# Side-chain substitutions in a minibinder against an anti-sigma factor antagonist

A site that mixes nonpolar side chains with serines and carboxylates poses a chemical problem: a binder must cover the greasy surface without stranding polar groups away from water. Here that site lies mostly on helices of an anti-sigma factor antagonist from Spirochaetota, and the binder has 86 residues. All structures and changes in binding are computed, and none is confirmed by measurement.

Target sequence: MDNINIAKDVRPGCVLLTVTGAVSSYTYGEFESRVHGALKENHVVLDLSGVTAMSSSGLGVLISAYDEGLKYQRRLCILNPSESVRRAIELTGFSEMFTVIKSLDELD

Starting binder: SLEEEIEAKQEELIRELLALLRDFEKDHGVDLTSEVDEGAPVDDQIDALREVMRRAFARMLSQGISFRSPQARRIFFVFLDLILLQ

Co-folded model of the target and the binder:
């Protein structure tokens, strides 16, 4: 039984979404809705440090969110992904699509 | 065995991905899959598909093809399932 929690923090110049739990075939719809919604507001930072597993559906959301960000000329940054999420992103071969940062200080 | 089950699943996903990519090629006038040798070992086919997917992604971006379209999403989901199975 998968649960996801997504906390939103509106900051100067971006929306920070803090994701906790598993992004799976059961939860990716909420993940997608929240990420795409935030991209309509501003640049988005996804804090994935609390994500323990990322399914293909979740990675698919990251790919589509990148594409949506280009539509609005907005950036999607990934903050502090866990080792498993980072490996999943690298396995895709699309790691250059995702701006990965270790702290918010790396943003302008 | 578990190894045989994984390889059978990989083969199933490869066939599904190739079918989806061929439909995409037809719909958008691109050549993506001609370099994939279906007679090659599974690992070699997966390596070729990684490169094909990089080219497909680049083509979608350059032509403004939505990654949220049902066709594109299915292609990416199947590819990602294949990759994560390794």
């Amino acid at each position: 039984m998968d649960n996801i929690n997504i906390a939103k923090d509106v900051r100067p110049g971006c929306v920070l979404l803090t994701v906790t739990g598993a992004v799976s075939s059961y939860t990716y719809g909420e993940f997608e809705s929240r990420v795409h919604g935030a991209l309509k507001e501003n640049h988005v930072v996804l804090d994935l440090s609390g994500v323990t597993a990322m399914s293909s559906s979740g990675l698919g959301v990251l790919i589509s969110a990148y594409d949506e960000g280009l539509k609005y000329q907005r950036r999607l940054c990934i903050l502090n992904p866990s080792e498993s999420v980072r490996r999943a992103i690298e396995l895709t071969g699309f790691s250059e699509m995702f701006t990965v940062i270790k702290s918010l200080d790396e943003l302008d | 065995s578990l190894e045989e089950e994984i390889e059978a699943k990989q083969e199933e996903l490869i066939r599904e991905l190739l079918a989806l990519l061929r439909d995409f090629e037809k719909d958008h006038g691109v050549d993506l899959t001609s370099e994939v040798d279906e007679g090659a070992p599974v690992d070699d086919q997966i390596d070729a598909l990684r490169e094909v997917m990089r080219r497909a992604f680049a083509r979608m971006l350059s032509q403004g093809i939505s990654f949220r379209s049902p066709q594109a999403r299915r292609i990416f989901f199947v590819f990602l399932d294949l990759i994560l199975l390794q």

Each round mutates the incumbent, the best design so far. Residues belong to the binder unless assigned to the target.

## Round 1: R to W at position 68

R68, in a loop, lies against target H36. The tryptophan variant is predicted to bind less tightly than the incumbent. It cannot be placed reliably on the target, so contacts offer no explanation.

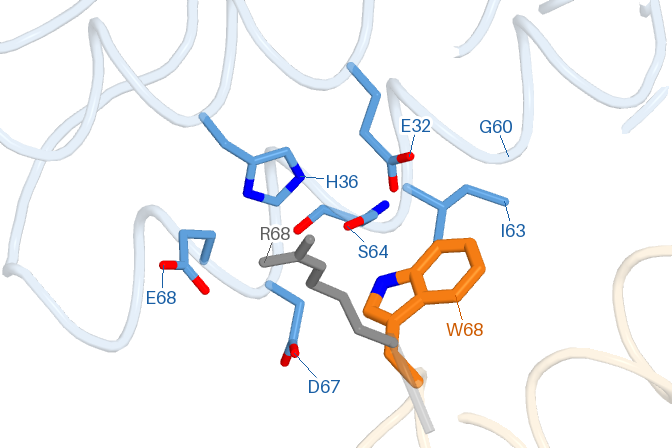
R to W at position 68 near target E32 and H36, with the old side chain gray, the new orange and target residues blue. Dashes in these pictures mark polar contacts in a single prediction; the text counts only contacts that most of the models share.

## Round 2: L to M at position 84

L84, in helix 3, touches target S56 and L59. With methionine, the binder is expected to match the incumbent's affinity, and leucine stays. M84 only grazes target M54, S56, L59 and L91, but its flexible nonpolar chain may be an adequate substitute.

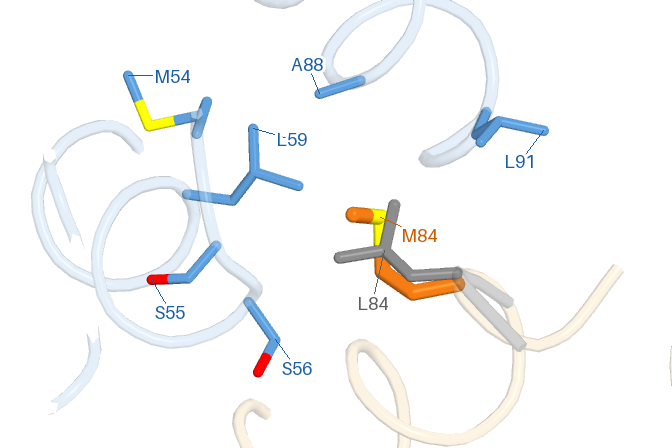
L to M at position 84 near target M54, S56, L59 and L91.

## Round 3: R to A at position 68

Alanine removes the long, charged chain that meets target H36. The modelled complex is less stable, with no dependable pose. Since both bulky and small replacements fare worse, arginine's charge or flexible reach probably matters.

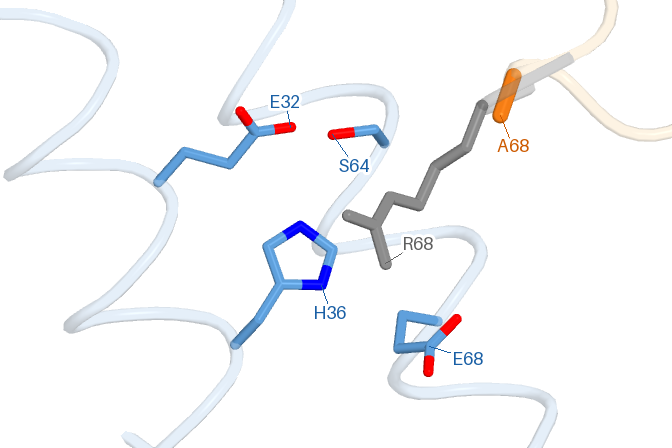
R to A at position 68 near target E32, H36 and S64.

## Round 4: F to A at position 67

In the loop, F67 contacts target I63, S64 and D67, hydrogen-bonding to the last through its backbone. The prediction for alanine is an improved binder, which becomes the incumbent. The backbone bond survives, while F57 gains target D67 and R68 gains target S64. Removing the ring may let these neighbours settle closer.

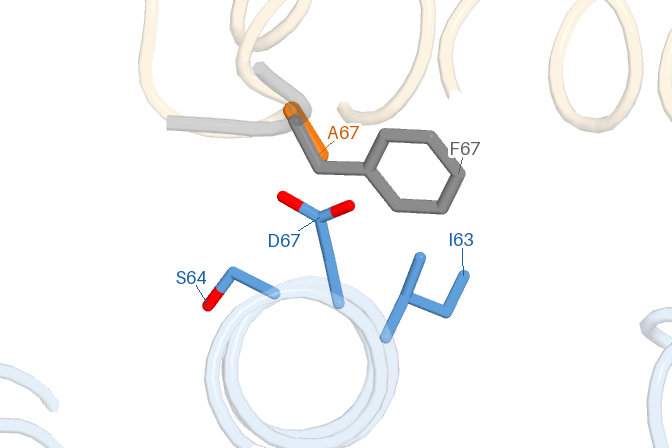
F to A at position 67 near target I63, S64 and D67.

## Round 5: L to Q at position 80, Q to W at position 86

L80, in helix 3, sits against target S56, L59, I63 and T92; the terminal Q86 brushes target R87 and L91. The computed verdict is a large loss. No reliable pose emerges. Burying a polar amide at position 80 is a plausible cause, although the tryptophan may contribute.

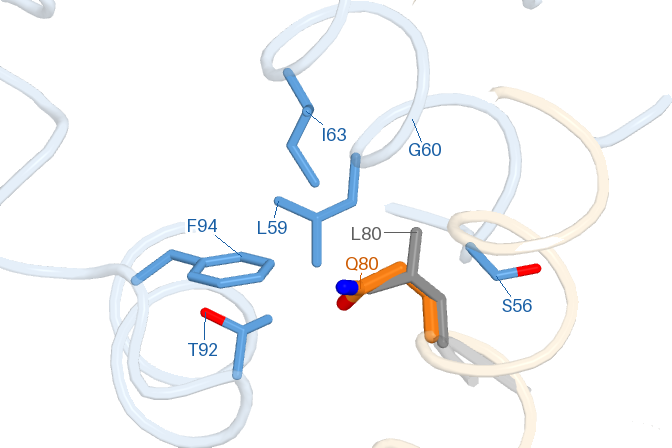
L to Q at position 80 near target L59, I63 and T92.

## Round 6: F to L at position 57, R to D at position 73

F57, in helix 2, contacts target I63, Y66, D67, F94 and M97, while R73, in helix 3, forms a salt bridge with target E32. The mutated interface is predicted to be far less stable. L57 retains only target M97, and the salt bridge disappears. Both reduced packing and charge reversal could be responsible.

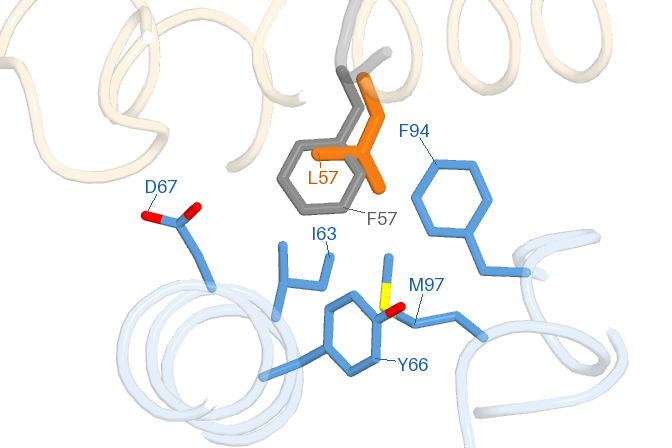
F to L at position 57 near target Y66, F94 and M97.

## Round 7: L to F at position 80

An aromatic ring replaces the leucine touching target S56, L59, I63 and T92. This variant is predicted to bind far more tightly and becomes the incumbent. F80 keeps those partners and adds target G60 and F94. The ring probably fills space left open beside the glycine, which has no side chain.

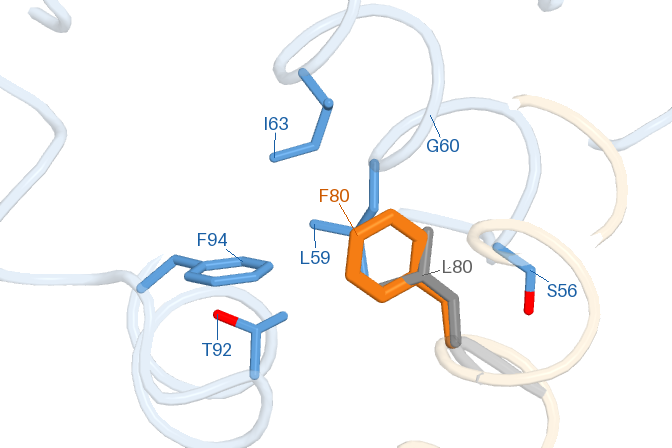
L to F at position 80 near target L59, G60, I63 and F94.

## Round 8: E to G at position 35, R to K at position 54

The loop residue E35 makes no lasting target contact; R54, in helix 2, leans on target F94. The binder shows a computed gain in affinity, and both mutations carry forward. K54 touches target G93 as well as F94, while G35 stays off the interface. Lysine may fit better, but the two effects are not separated.

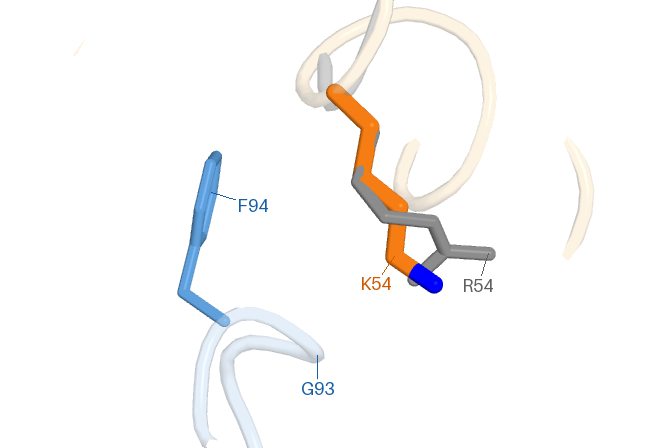
R to K at position 54 near target G93 and F94.

## Round 9: L to V at position 84

L84 now contacts target S55, S56, L59 and A88. With valine, the modelled complex is much less stable. V84 scarcely reaches target L59, and F76, F77 and F79 each lose a contact. Valine seems too short for a gap that leucine and methionine can span.

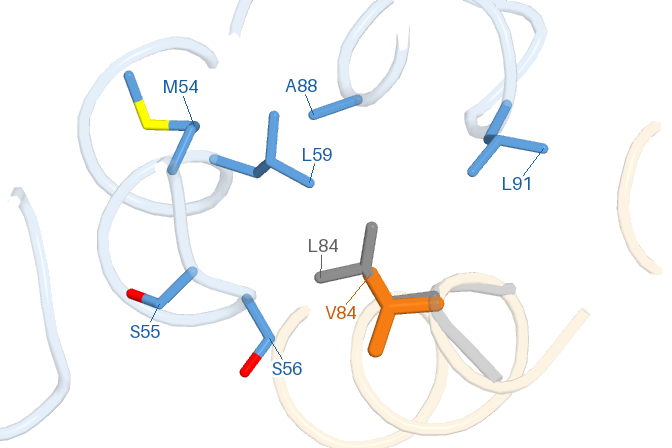
L to V at position 84 near target S55, S56, L59 and A88.

## Round 10: A to L at position 67, L to A at position 85

A67 touches target D67 and bonds to it through the backbone; L85, in helix 3, has no steady target partner. The prediction is an impaired binder. L67 reaches target I63, S64 and D67 but lacks the hydrogen bond, and the contacts F57 and R68 gained in round 4 vanish. As with phenylalanine, bulk may displace the loop, though A85 could contribute.

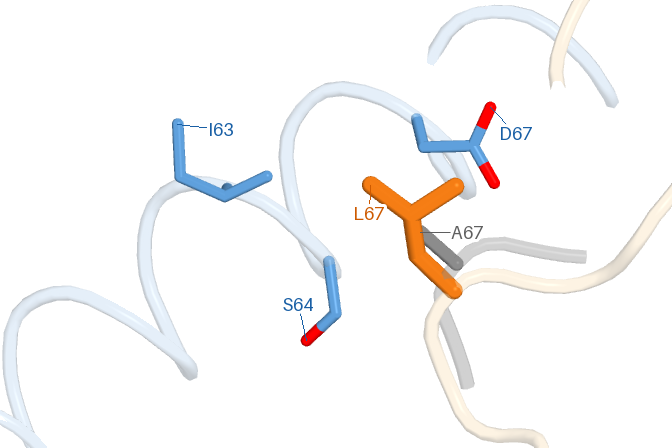
A to L at position 67 near target I63, S64 and D67.

## Round 11: F to G at position 77, I to V at position 83

In helix 3, F77 meets target S56, and I83 meets target L91 and T92. The computed verdict is a gain, and both mutations are kept. V83 holds the same partners, G77 hardly touches target S56, and A67 gains target S64. Smaller residues may ease crowding, but the contacts do not clearly explain the result.

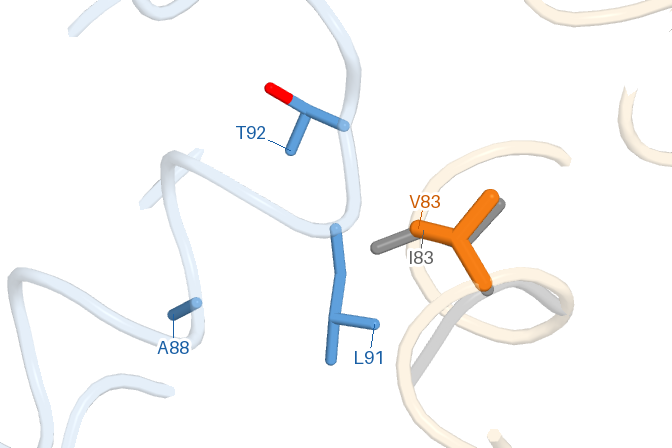
I to V at position 83 near target A88, L91 and T92.

## Round 12: R to Y at position 50, D to T at position 81

R50, in helix 2, hydrogen-bonds to the backbone of target L91 and touches target T92; D81, in helix 3, hydrogen-bonds to target S56. The resulting interface is predicted to be less stable. Both bonds persist, and Y50 covers target L91, T92 and G93, but K54 loses target G93 and F94. The ring may displace the lysine, although threonine's share is unknown.

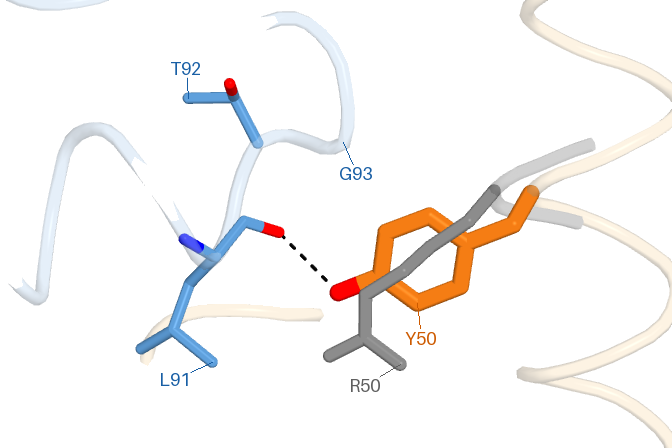
R to Y at position 50 near target L91, T92 and G93.

## Round 13: D to E at position 43

D43, in helix 2, has no persistent target contact. The glutamate variant is expected to bind about as well as the incumbent, which stands. E43 likewise stays off the interface and keeps the charge, which probably explains the tie.

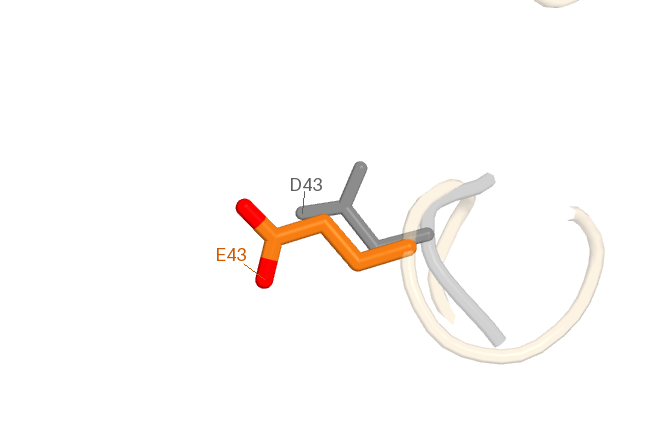
D to E at position 43, with no target residue close enough to draw.

## Round 14: V to I at position 36, L to V at position 61

V36, in a loop, lacks a regular target partner; L61, in helix 2, touches target D67 and L70. Predicted affinity is on a par with the incumbent's, and neither mutation is kept. I36 gains no partner and V61 retains only target L70, suggesting that the lost contact matters little.

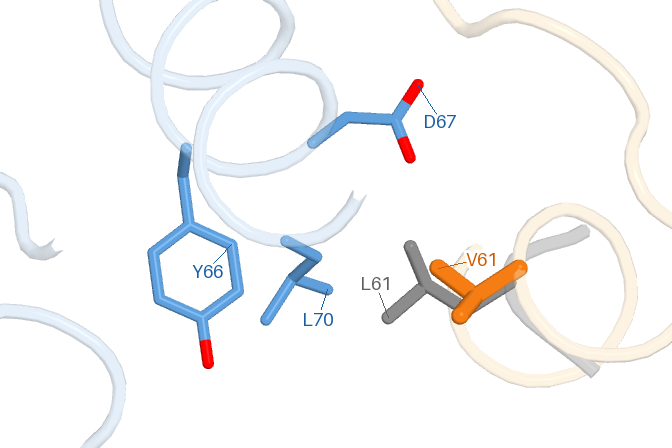
L to V at position 61 near target Y66, D67 and L70.

## Round 15: F to R at position 80

F80 rests against target S56, L59, G60, I63 and T92. With arginine, the modelled complex is much less stable and has no trustworthy pose. Burying a charge in this largely nonpolar patch is probably too costly.

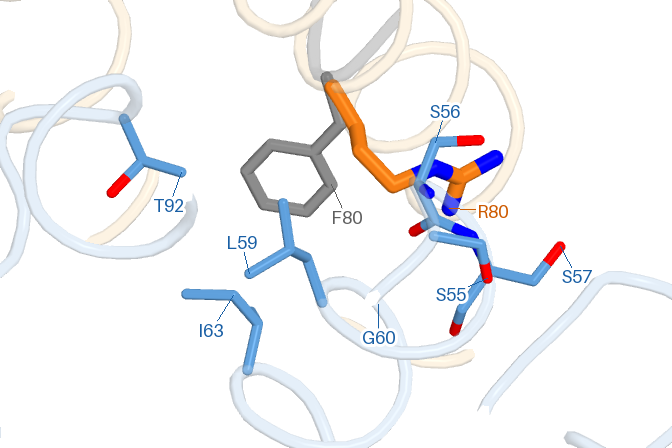
F to R at position 80, laid onto the earlier design's pose, near target L59, G60 and I63.

## Round 16: V to F at position 83

V83 lies against target L91 and T92. The prediction for phenylalanine is a severely impaired binder. F83 only skims those residues, and the hydrogen bonds from R50 to target L91 and Q86 to target R87 disappear. A ring appears too large where valine and isoleucine fit.

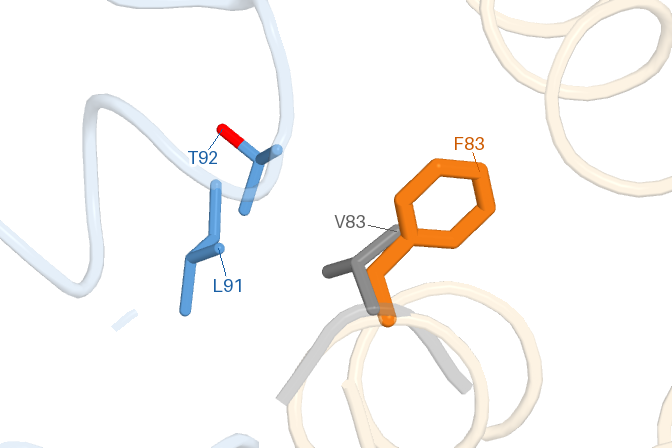
V to F at position 83 near target L91 and T92.

## Round 17: R to T at position 50, L to I at position 84

R50 engages target L91 and T92, while L84 contacts target S55, S56, L59 and A88. The computed verdict is a loss. T50 lacks the hydrogen bond to target L91, and I84 misses target A88. Shorter reach at one position and altered branching at the other may both count.

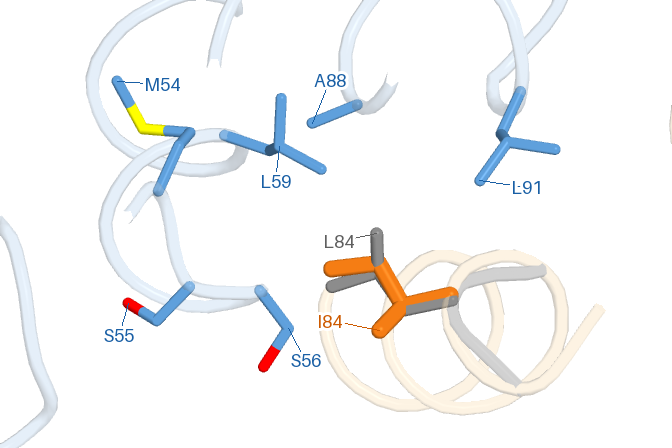
L to I at position 84 near target S56, L59 and A88.

## Round 18: F to I at position 76, F to Q at position 80

F76, in helix 3, touches target I63 and F94, beside the patch around target G60 that F80 covers. The mutated interface is predicted to be far less stable, and its geometry is uncertain. Every variant with a polar residue at position 80 fares badly, which implicates glutamine without clearing I76.

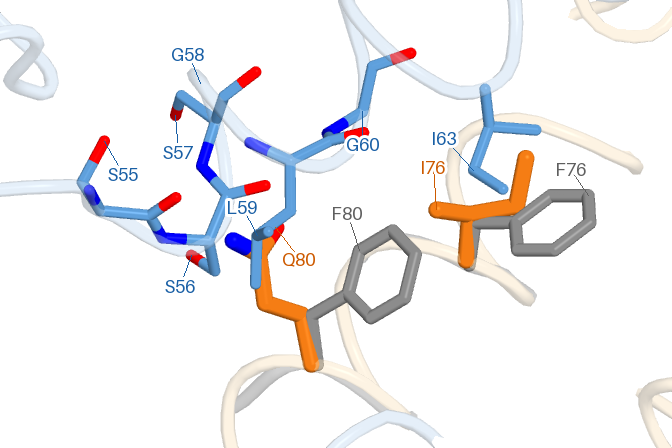
F to Q at position 80 and F to I at position 76, laid onto the earlier design's pose, near target S56, G60 and I63.

## The best design and what the predictions favor

The round 11 design ranks best and is predicted to bind far better than the start, with a confidently modelled interface. It carries G35, K54, A67, G77, F80 and V83.

Final binder: SLEEEIEAKQEELIRELLALLRDFEKDHGVDLTSGVDEGAPVDDQIDALREVMKRAFARMLSQGISARSPQARRIFGVFFDLVLLQ

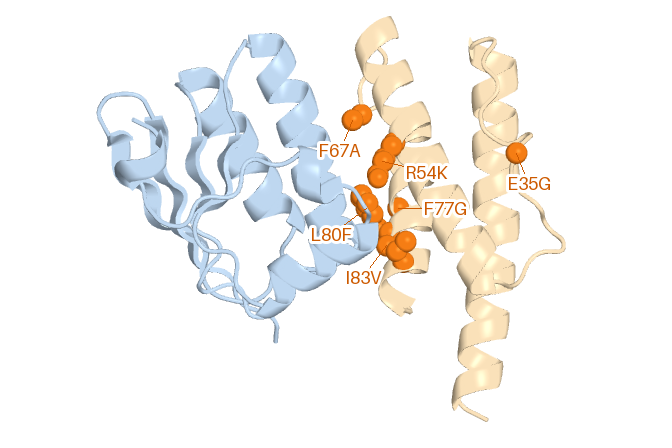
The final complex, with the target pale blue, the binder pale orange and side chains that differ from the start as orange spheres.

The predictions favor an aromatic core, with F80 over target L59, G60 and I63, and F57, F76 and F79 around target F94. Beside it, they prefer a compact nonpolar residue at position 83, the reach of leucine or methionine at 84, and a small residue at 67 whose backbone bonds to target D67.

At the polar rim, the favored design pairs R68 and R73 with target E32, and D81 with target S56, while R50 and K54 bond to the target backbone at L91 and G93. Of these, only R68 is tested alone. The predictions argue against polarity at position 80, bulk at 67 or 83, shortening at 84, and giving up the arginine at 68.